The target was a STAS domain-containing protein from Cellulomonas.

Target sequence: MTSLSAGDGAGLIRADHAAPHRLVMSGEVDLAVVSTLRRELGVDDDPVRLAQALDGVDEVDMTEVTFADSSALGVIGALVLARQRAGVAPLRVVGAGMPVRSVLEISGMAAFLDLR

Starting antibody Fv, numbered sequentially along each chain: VH: QVQLQQSDAELVKPGASVKISCKASGYTSTSYYMHWVKQKPEQGLEWIGYIYLGDGDTKYNEKFKGKATLTADKSSSTAYMQLNSLTSEDSAVYFCKMVDSAYWGQGTTLTVSS VL: DIVMTQSQKFMSTSLGNRVSVTCKASQNIDMFLAWFQQKPGQSPKTLIYSALLRLSGVPDRFTGSGSGTDFTLTINNVQSEDLAEYFCQQLLELPFTFGGGTKLEIK

Modelled complex:
């Protein structure tokens, strides 16, 4: 995976070349940030295509997230689907604060995650 | 392995109150969300609210605020829904469900009849 | 409130066929949709969360697809035990509303 950085000044999604299996979210991750990510990856709004473009990601670090809407959680959902289809270990989500963690639990998505 | 056991069917008069229980067994966590759902024949399903057993936090469908009160006893893994000021419109089957389970409680039939 | 519409109230099919149950949201709900199965005289059973994520123990012939406003539950190789009513529910914002249901029958 090449270095990836998608943001709008208030929020960011990135992957380091040193740790390409790890996606880092920070700030206010919303539709604008996710749309920028799709544009950077050259994919449409199909969650299957998004997951394929992020192949190899096994961890999402949300430690620095202050806000995440349904679009941000949709990125997590796409990764979960890809890992479920591949029959591999659940996606790790690290550092999700109580507001984000609550939404993951209420929506049922947490049942498919390794929340840390 | 998780099972949700609800209290027995109720036949009550208008104006009464009822308290429906939902006991979770086979689940090791003491902190989970319990949802409540109303089903009337021909009218489908309505979400009533949830309670988080970890701290007792509740959220309600505005339609059911004042009608339903959700409580829980964390030590017995039992959630409760009290329905007040019952009318014939409250006659329905009421389900509890847990997010982590593929199954719901077996349902509690409430009949409100004069 | 977000209105969930299942335009097909009844569907008929034959054993072994593929059938698709549709659900439309009145506004964008991203992937925050669940599918449930309810057999006659029984309580509902959750099949899918997040539009696409099949729960453990649900046969792989059940597949969810879609995002945004248009969602589909596809049942491949329909079996006799699949005769049920299928409901969608959005889980994005309160109140978490259900679709009206689709009853699947076998000819």
């Amino acid at each position: 995976m090449t270095s990836l950085s998608a943001g709008d000044g208030a929020g960011l999604i990135r992957a380091d070349h040193a740790a390409p299996h790890r996606l880092v979210m920070s700030g206010e991750v919303d539709l604008a940030v996710v749309s920028t990510l799709r544009r950077e990856l050259g994919v449409d709004d199909d969650p299957v295509r998004l997951a394929q473009a992020l192949d190899g990601v096994d961890e999402v670090d949300m430690t620095e997230v202050t806000f995440a809407d349904s679009s941000a959680l949709g990125v997590i959902g796409a990764l979960v689907l890809a890992r479920q289809r591949a029959g591999v270990a659940p996606l790790r989500v690290v550092g999700a604060g109580m507001p984000v963690r609550s939404v993951l639990e209420i929506s049922g998505m947490a049942a498919f995650l390794d929340l840390r | 392995q998780v099972q949700l056991q609800q209290s027995d069917a109720e036949l009550v008069k208008p104006g009464a109150s009822v308290k429906i229980s939902c006991k979770a067994s086979g689940y090791t966590s003491t902190s989970y969300y319990m949802h409540w759902v109303k089903q009337k024949p021909e009218q489908g399903l309505e979400w009533i609210g949830y309670i988080y057993l970890g701290d007792g936090d509740t959220k309600y469908n505005e339609k059911f605020k004042g009608k339903a009160t959700l409580t829980a006893d964390k030590s017995s893994s039992t959630a409760y829904m009290q329905l007040n000021s019952l009318t014939s419109e409250d006659s329905a089957v009421y389900f509890c469900k847990m997010v982590d389970s593929a199954y719901w409680g077996q349902g509690t039939t409430l009949t409100v009849s004069s | 409130d977000i209105v969930m519409t299942q335009s097909q109230k009844f569907m008929s099919t034959s054993l072994g066929n593929r059938v698709s149950v549709t659900c439309k949201a009145s506004q964008n709900i991203d992937m925050f949709l669940a599918w449930f199965q309810q057999k006659p005289g029984q309580s509902p059973k959750t099949l899918i969360y997040s539009a696409l994520l099949r729960l453990s123990g649900v046969p792989d012939r059940f597949t969810g697809s879609g995002s945004g406003t248009d969602f589909t539950l596809t049942i491949n190789n329909v079996q006799s035990e699949d005769l049920a009513e299928y409901f969608c529910q959005q889980l994005l914002e309160l109140p978490f509303t259900f679709g009206g249901g689709t009853k699947l029958e076998i000819k």

All structures and effects described here are a structural model's predictions, plausible but never verified by measurement.

Carrying heavy-chain S31D and D100S with light-chain M31Q and L52F, the first mutant was predicted to bind better than the starting design. In light-chain CDR-L1, M31 had rested against target G77, whereas Q31 hydrogen-bonded to the backbone of target S70. In CDR-L2, the larger F52 kept leucine's contacts with target P47 and L81 and also reached G77. Heavy-chain position 31 stayed clear of the target, and position 100 still only grazed target A111. No single change could be credited, and all four entered the baseline.

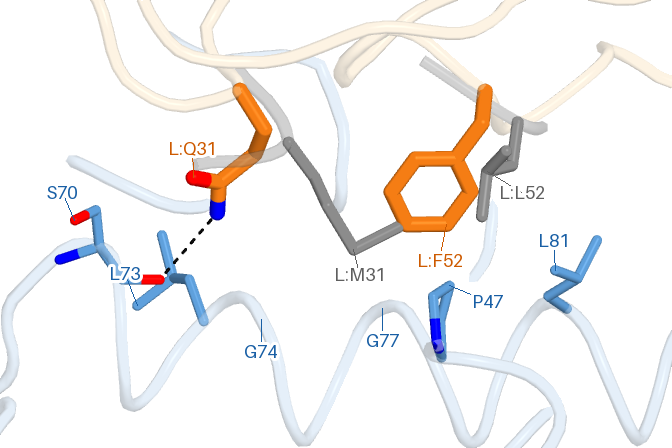
Light-chain L52F and M31Q are shown near target P47, S70, G77 and L81, with old side chains gray, new ones orange and target residues blue. The close-ups each come from a single predicted structure, whose polar contacts are dashed; the text counts only contacts that most of the models share.

In silico, light-chain Y49R sharply lowered affinity. This framework tyrosine had lain against target G108 and F112, and with arginine the model could not place the antibody reliably. A flat ring probably suited that nonpolar patch better than a flexible, charged chain. Y49 stayed.

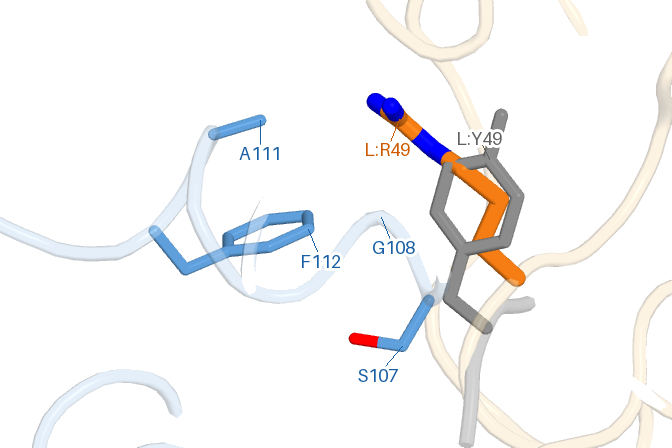
Light-chain Y49R is shown near target S107, G108, A111 and F112.

The complex with the light-chain L53I mutant was predicted to be much weaker than the baseline. L53, in CDR-L2, had nestled among target V80, L81, M109 and F112, but isoleucine gave no dependable binding geometry. These side chains are equally large and similarly hydrophobic, so branching next to the backbone may have spoiled the fit. Leucine was retained.

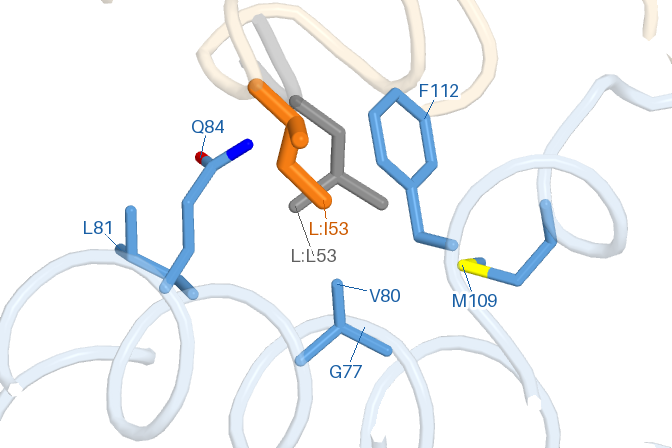
Light-chain L53I is shown among target V80, L81, M109 and F112.

With light-chain F52V, the binder was expected to bind about as well as the baseline. Valine kept the contact with target L81 but gave up P47 and G77, and light-chain F32 lost touch with target V103. The ring's extra reach apparently mattered little, although F52 remained in the baseline.

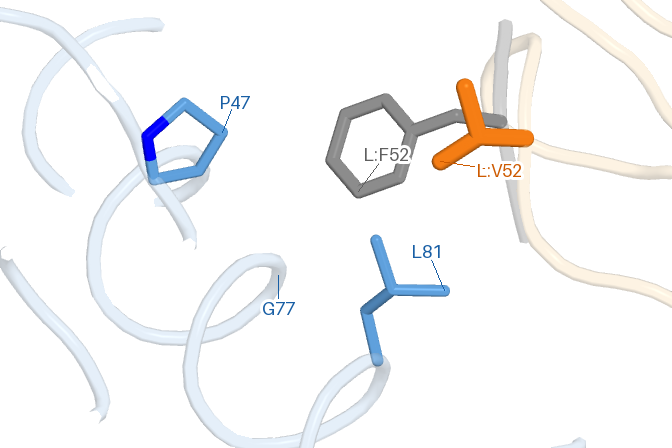
Light-chain F52V is shown beside target P47, G77 and L81.

Light-chain L92D raised the computed affinity and was carried forward. Neither residue at this CDR-L3 position touched the target consistently, though light-chain Y49 gained a contact with target A111. Any benefit of exchanging a hydrophobic side chain for an acidic one here was probably indirect.

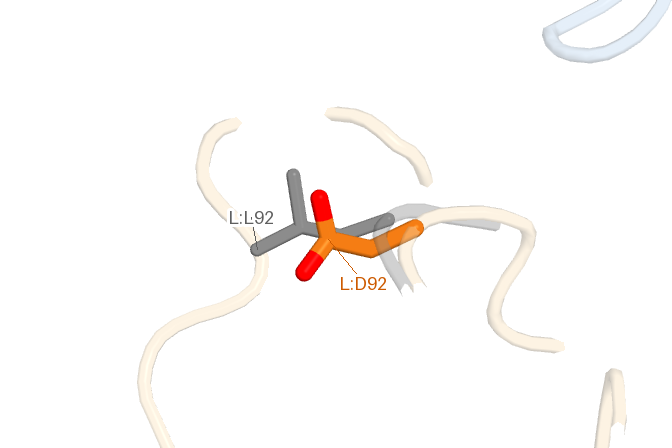
Light-chain L92D is shown, with no target residue close enough to draw.

The complex formed by a mutant combining heavy-chain Y32L with light-chain L53V, R54K and L91T was predicted to be far less tight than the baseline. Beforehand, heavy-chain Y32 had brushed target E105. On the light chain, L53 had contacted target V80 and F112, the backbone of R54 had hydrogen-bonded to target Q84, and L91 had met target S107. The mutant had no trustworthy placement and was dropped. Valine branches like isoleucine, which made L53V a suspect, but the combination could not establish blame.

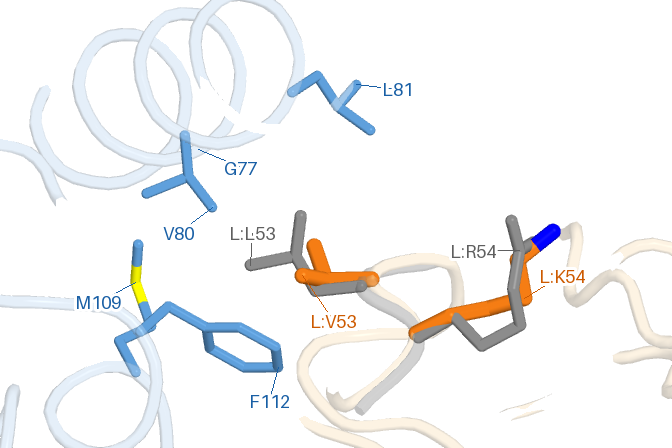
Light-chain L53V and R54K are shown with the mutant laid onto the earlier design's pose, near target V80, L81, M109 and F112.

Carrying heavy-chain Y50E, the binder was modelled as binding worse than the baseline. The CDR-H2 tyrosine had leaned on target I106, which glutamate hardly reached. Heavy-chain V99 picked up a contact with I106, but a carboxylate was presumably a poor substitute for a ring beside that hydrophobic residue. Y50 was kept.

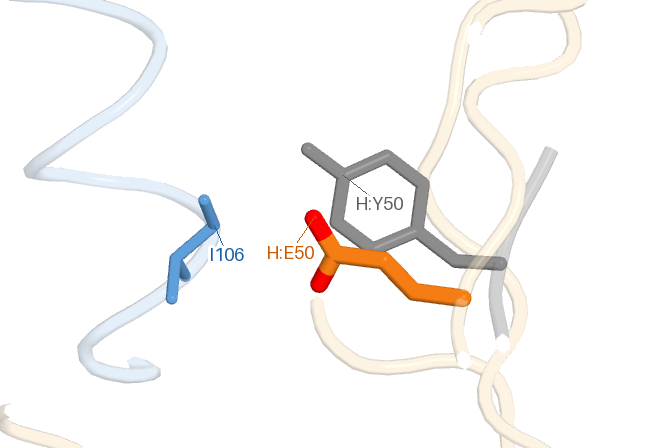
Heavy-chain Y50E is shown next to target I106.

In silico, light-chain F32L increased affinity, and it joined the baseline. Phenylalanine in CDR-L1 had touched target S70, L73 and S107, while leucine kept only S70. Meanwhile, light-chain L53 regained contact with target M109. The smaller residue may have let the neighboring loop settle better, a reminder that losing contacts need not harm a design.

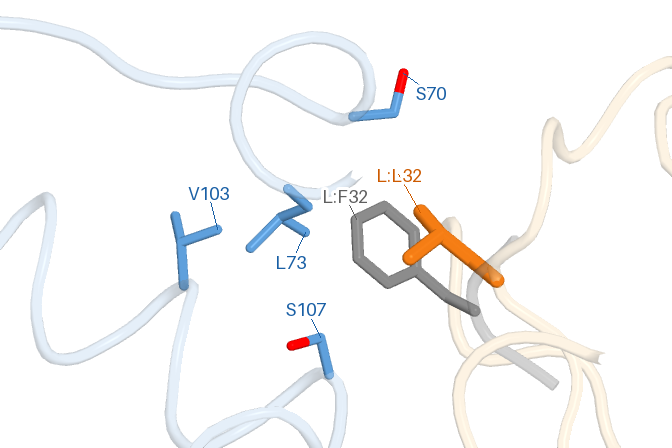
Light-chain F32L is shown near target S70, L73, V103 and S107.

The complex with the heavy-chain S101K mutant was predicted to be tighter than the baseline, so lysine was adopted. This CDR-H3 position made no lasting target contact before or after. However, the adjacent heavy-chain S100 gained a hydrogen bond to target E105, suggesting that the change worked by adjusting the loop.

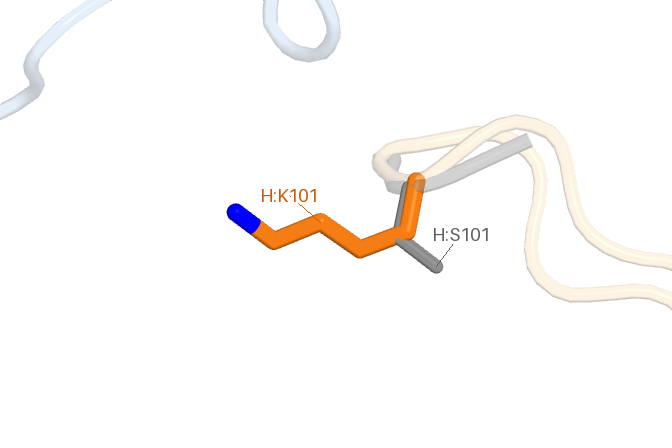
Heavy-chain S101K is shown, with no target residue within drawing range.

With light-chain Y49K, the binder was expected to bind far worse than the baseline. Tyrosine had by then covered target G108, A111 and F112, and lysine left the docking uncertain, as arginine had. Both results suggested that this patch disfavored a positive charge in place of the ring. Y49 again stayed.

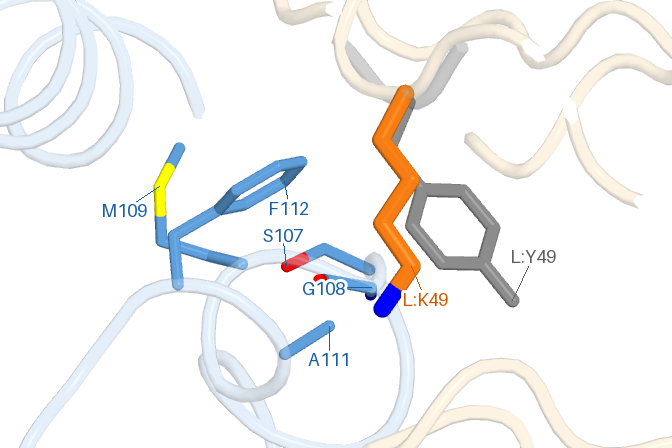
Light-chain Y49K is shown with the mutant laid onto the earlier design's pose, near target G108, A111 and F112.

Light-chain L55F lowered the computed affinity and was not kept. Leucine in CDR-L2 had contacted target F112, and phenylalanine touched both F112 and A111. The added contact did not explain the loss, although the bulkier ring may have fitted awkwardly.

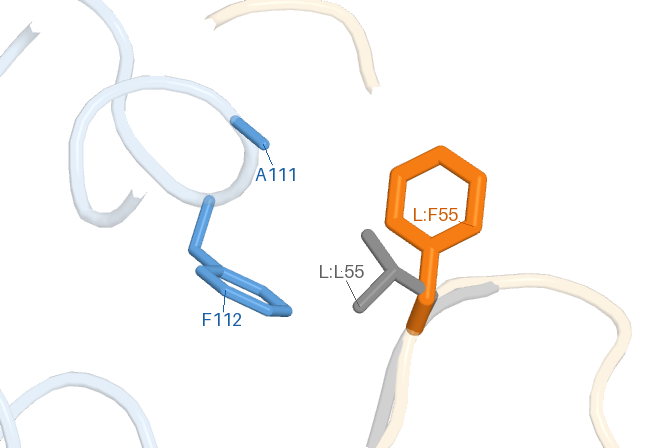
Light-chain L55F is shown beside target A111 and F112.

The complex of a mutant bearing light-chain S50I, L53N, L55P and F96L was predicted to be much looser than the baseline. S50 had skimmed target M109, and L53 had sat among target G77, V80, L81, M109 and F112. L55 had met target F112, and F96, in CDR-L3, target I106. Afterwards the model found no convincing arrangement. A polar asparagine in a hydrophobic site and a backbone-restricting proline were both plausible causes, but neither was tested alone. All four changes were discarded.

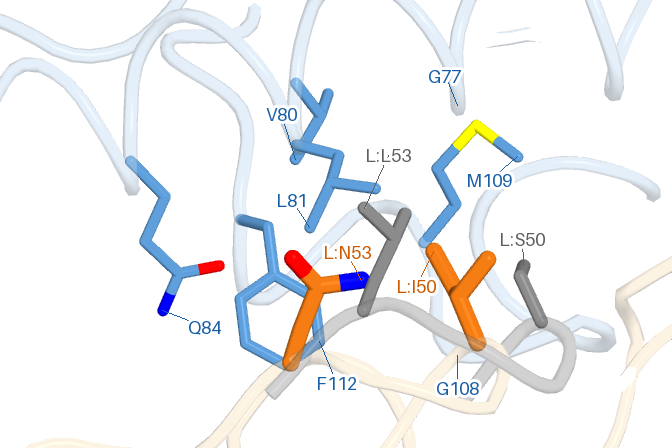
Light-chain L53N and S50I are shown near target V80, L81, G108, M109 and F112.

Carrying heavy-chain V99Y, the binder was predicted to bind worse than the baseline. Both side chains lay only at the fringes of target E105, I106, G108 and A111, but the mutant lost the hydrogen bond from heavy-chain S100 to E105. The larger ring probably disturbed CDR-H3 without gaining a hold of its own. Valine remained.

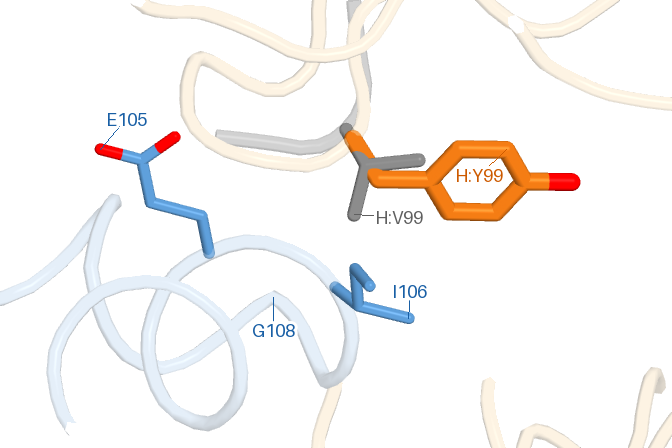
Heavy-chain V99Y is shown near target E105, I106 and G108.

In silico, light-chain R54K alone left affinity essentially unaltered. This CDR-L2 residue bonded to target Q84 through its backbone, which lysine did equally well. That made it an unlikely sole cause of the loss in the earlier combination. The baseline kept arginine.

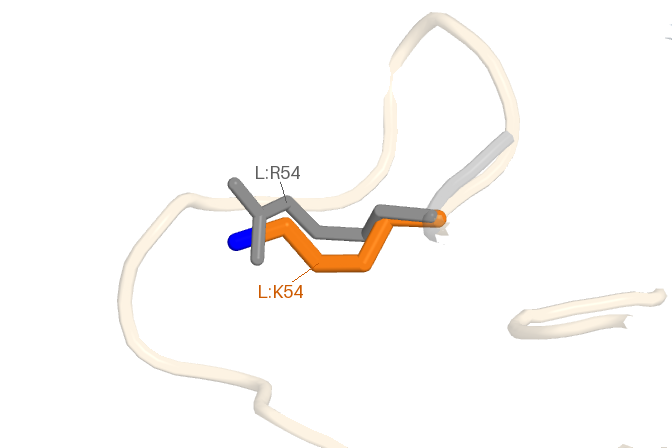
Light-chain R54K is shown, with no target residue near enough to include.

The complex with the light-chain R54Y mutant was predicted to be far weaker than the baseline, and the change was rejected. The backbone hydrogen bond to target Q84 survived, so the contacts offered no explanation. Since lysine had been tolerated, the position may have needed a flexible, positively charged side chain.

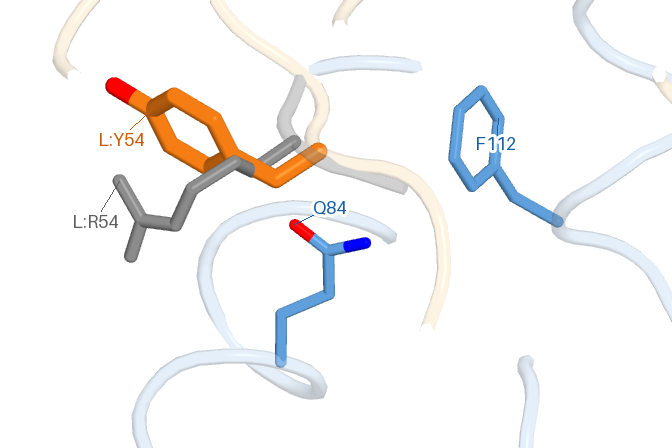
Light-chain R54Y is shown near target Q84 and F112.

The best design combined heavy-chain S31D, D100S and S101K with light-chain M31Q, F32L, L52F and L92D. It had a confidently modelled interface and was predicted to bind far better than the starting design.

Final sequence: VH: QVQLQQSDAELVKPGASVKISCKASGYTSTDYYMHWVKQKPEQGLEWIGYIYLGDGDTKYNEKFKGKATLTADKSSSTAYMQLNSLTSEDSAVYFCKMVSKAYWGQGTTLTVSS VL: DIVMTQSQKFMSTSLGNRVSVTCKASQNIDQLLAWFQQKPGQSPKTLIYSAFLRLSGVPDRFTGSGSGTDFTLTINNVQSEDLAEYFCQQLDELPFTFGGGTKLEIK

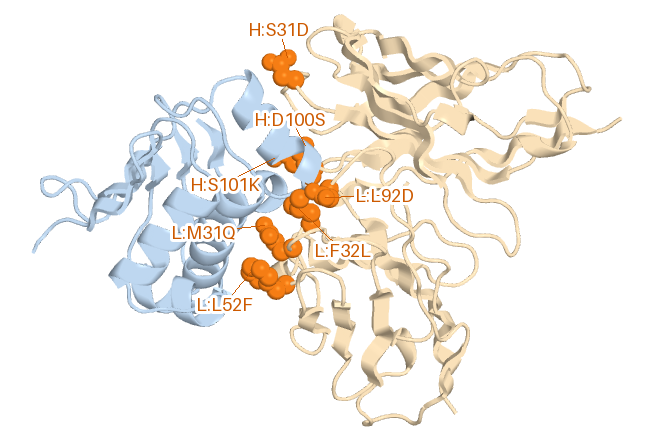
The whole final complex is shown with the target pale blue, the binder pale orange and the side chains that differ from the start as orange spheres.

Overall, the predictions favored closely fitted nonpolar cover for the target surface around V80, L81 and G108 to F112. On the light chain, that meant tyrosine at 49 and leucines at 53 and 55, while 52 accepted phenylalanine or valine. Target I106 was met by aromatic rings from heavy-chain Y33 and Y50 and light-chain F96, although only Y50 was changed on its own. Hydrogen bonds completed the interface: light-chain D30 and Q31 to target S70, the backbone of light-chain R54 to target Q84, and heavy-chain S100 to target E105 and the A111 backbone.

The predictions also favored leucine over phenylalanine at light-chain 32, a basic residue at light-chain 54, and two charges outside direct contact, light-chain D92 and heavy-chain K101. They argued against positive charge at light-chain 49, glutamate at heavy-chain 50, branching near the backbone at light-chain 53, and bulky rings at light-chain 54 and 55 or heavy-chain 99.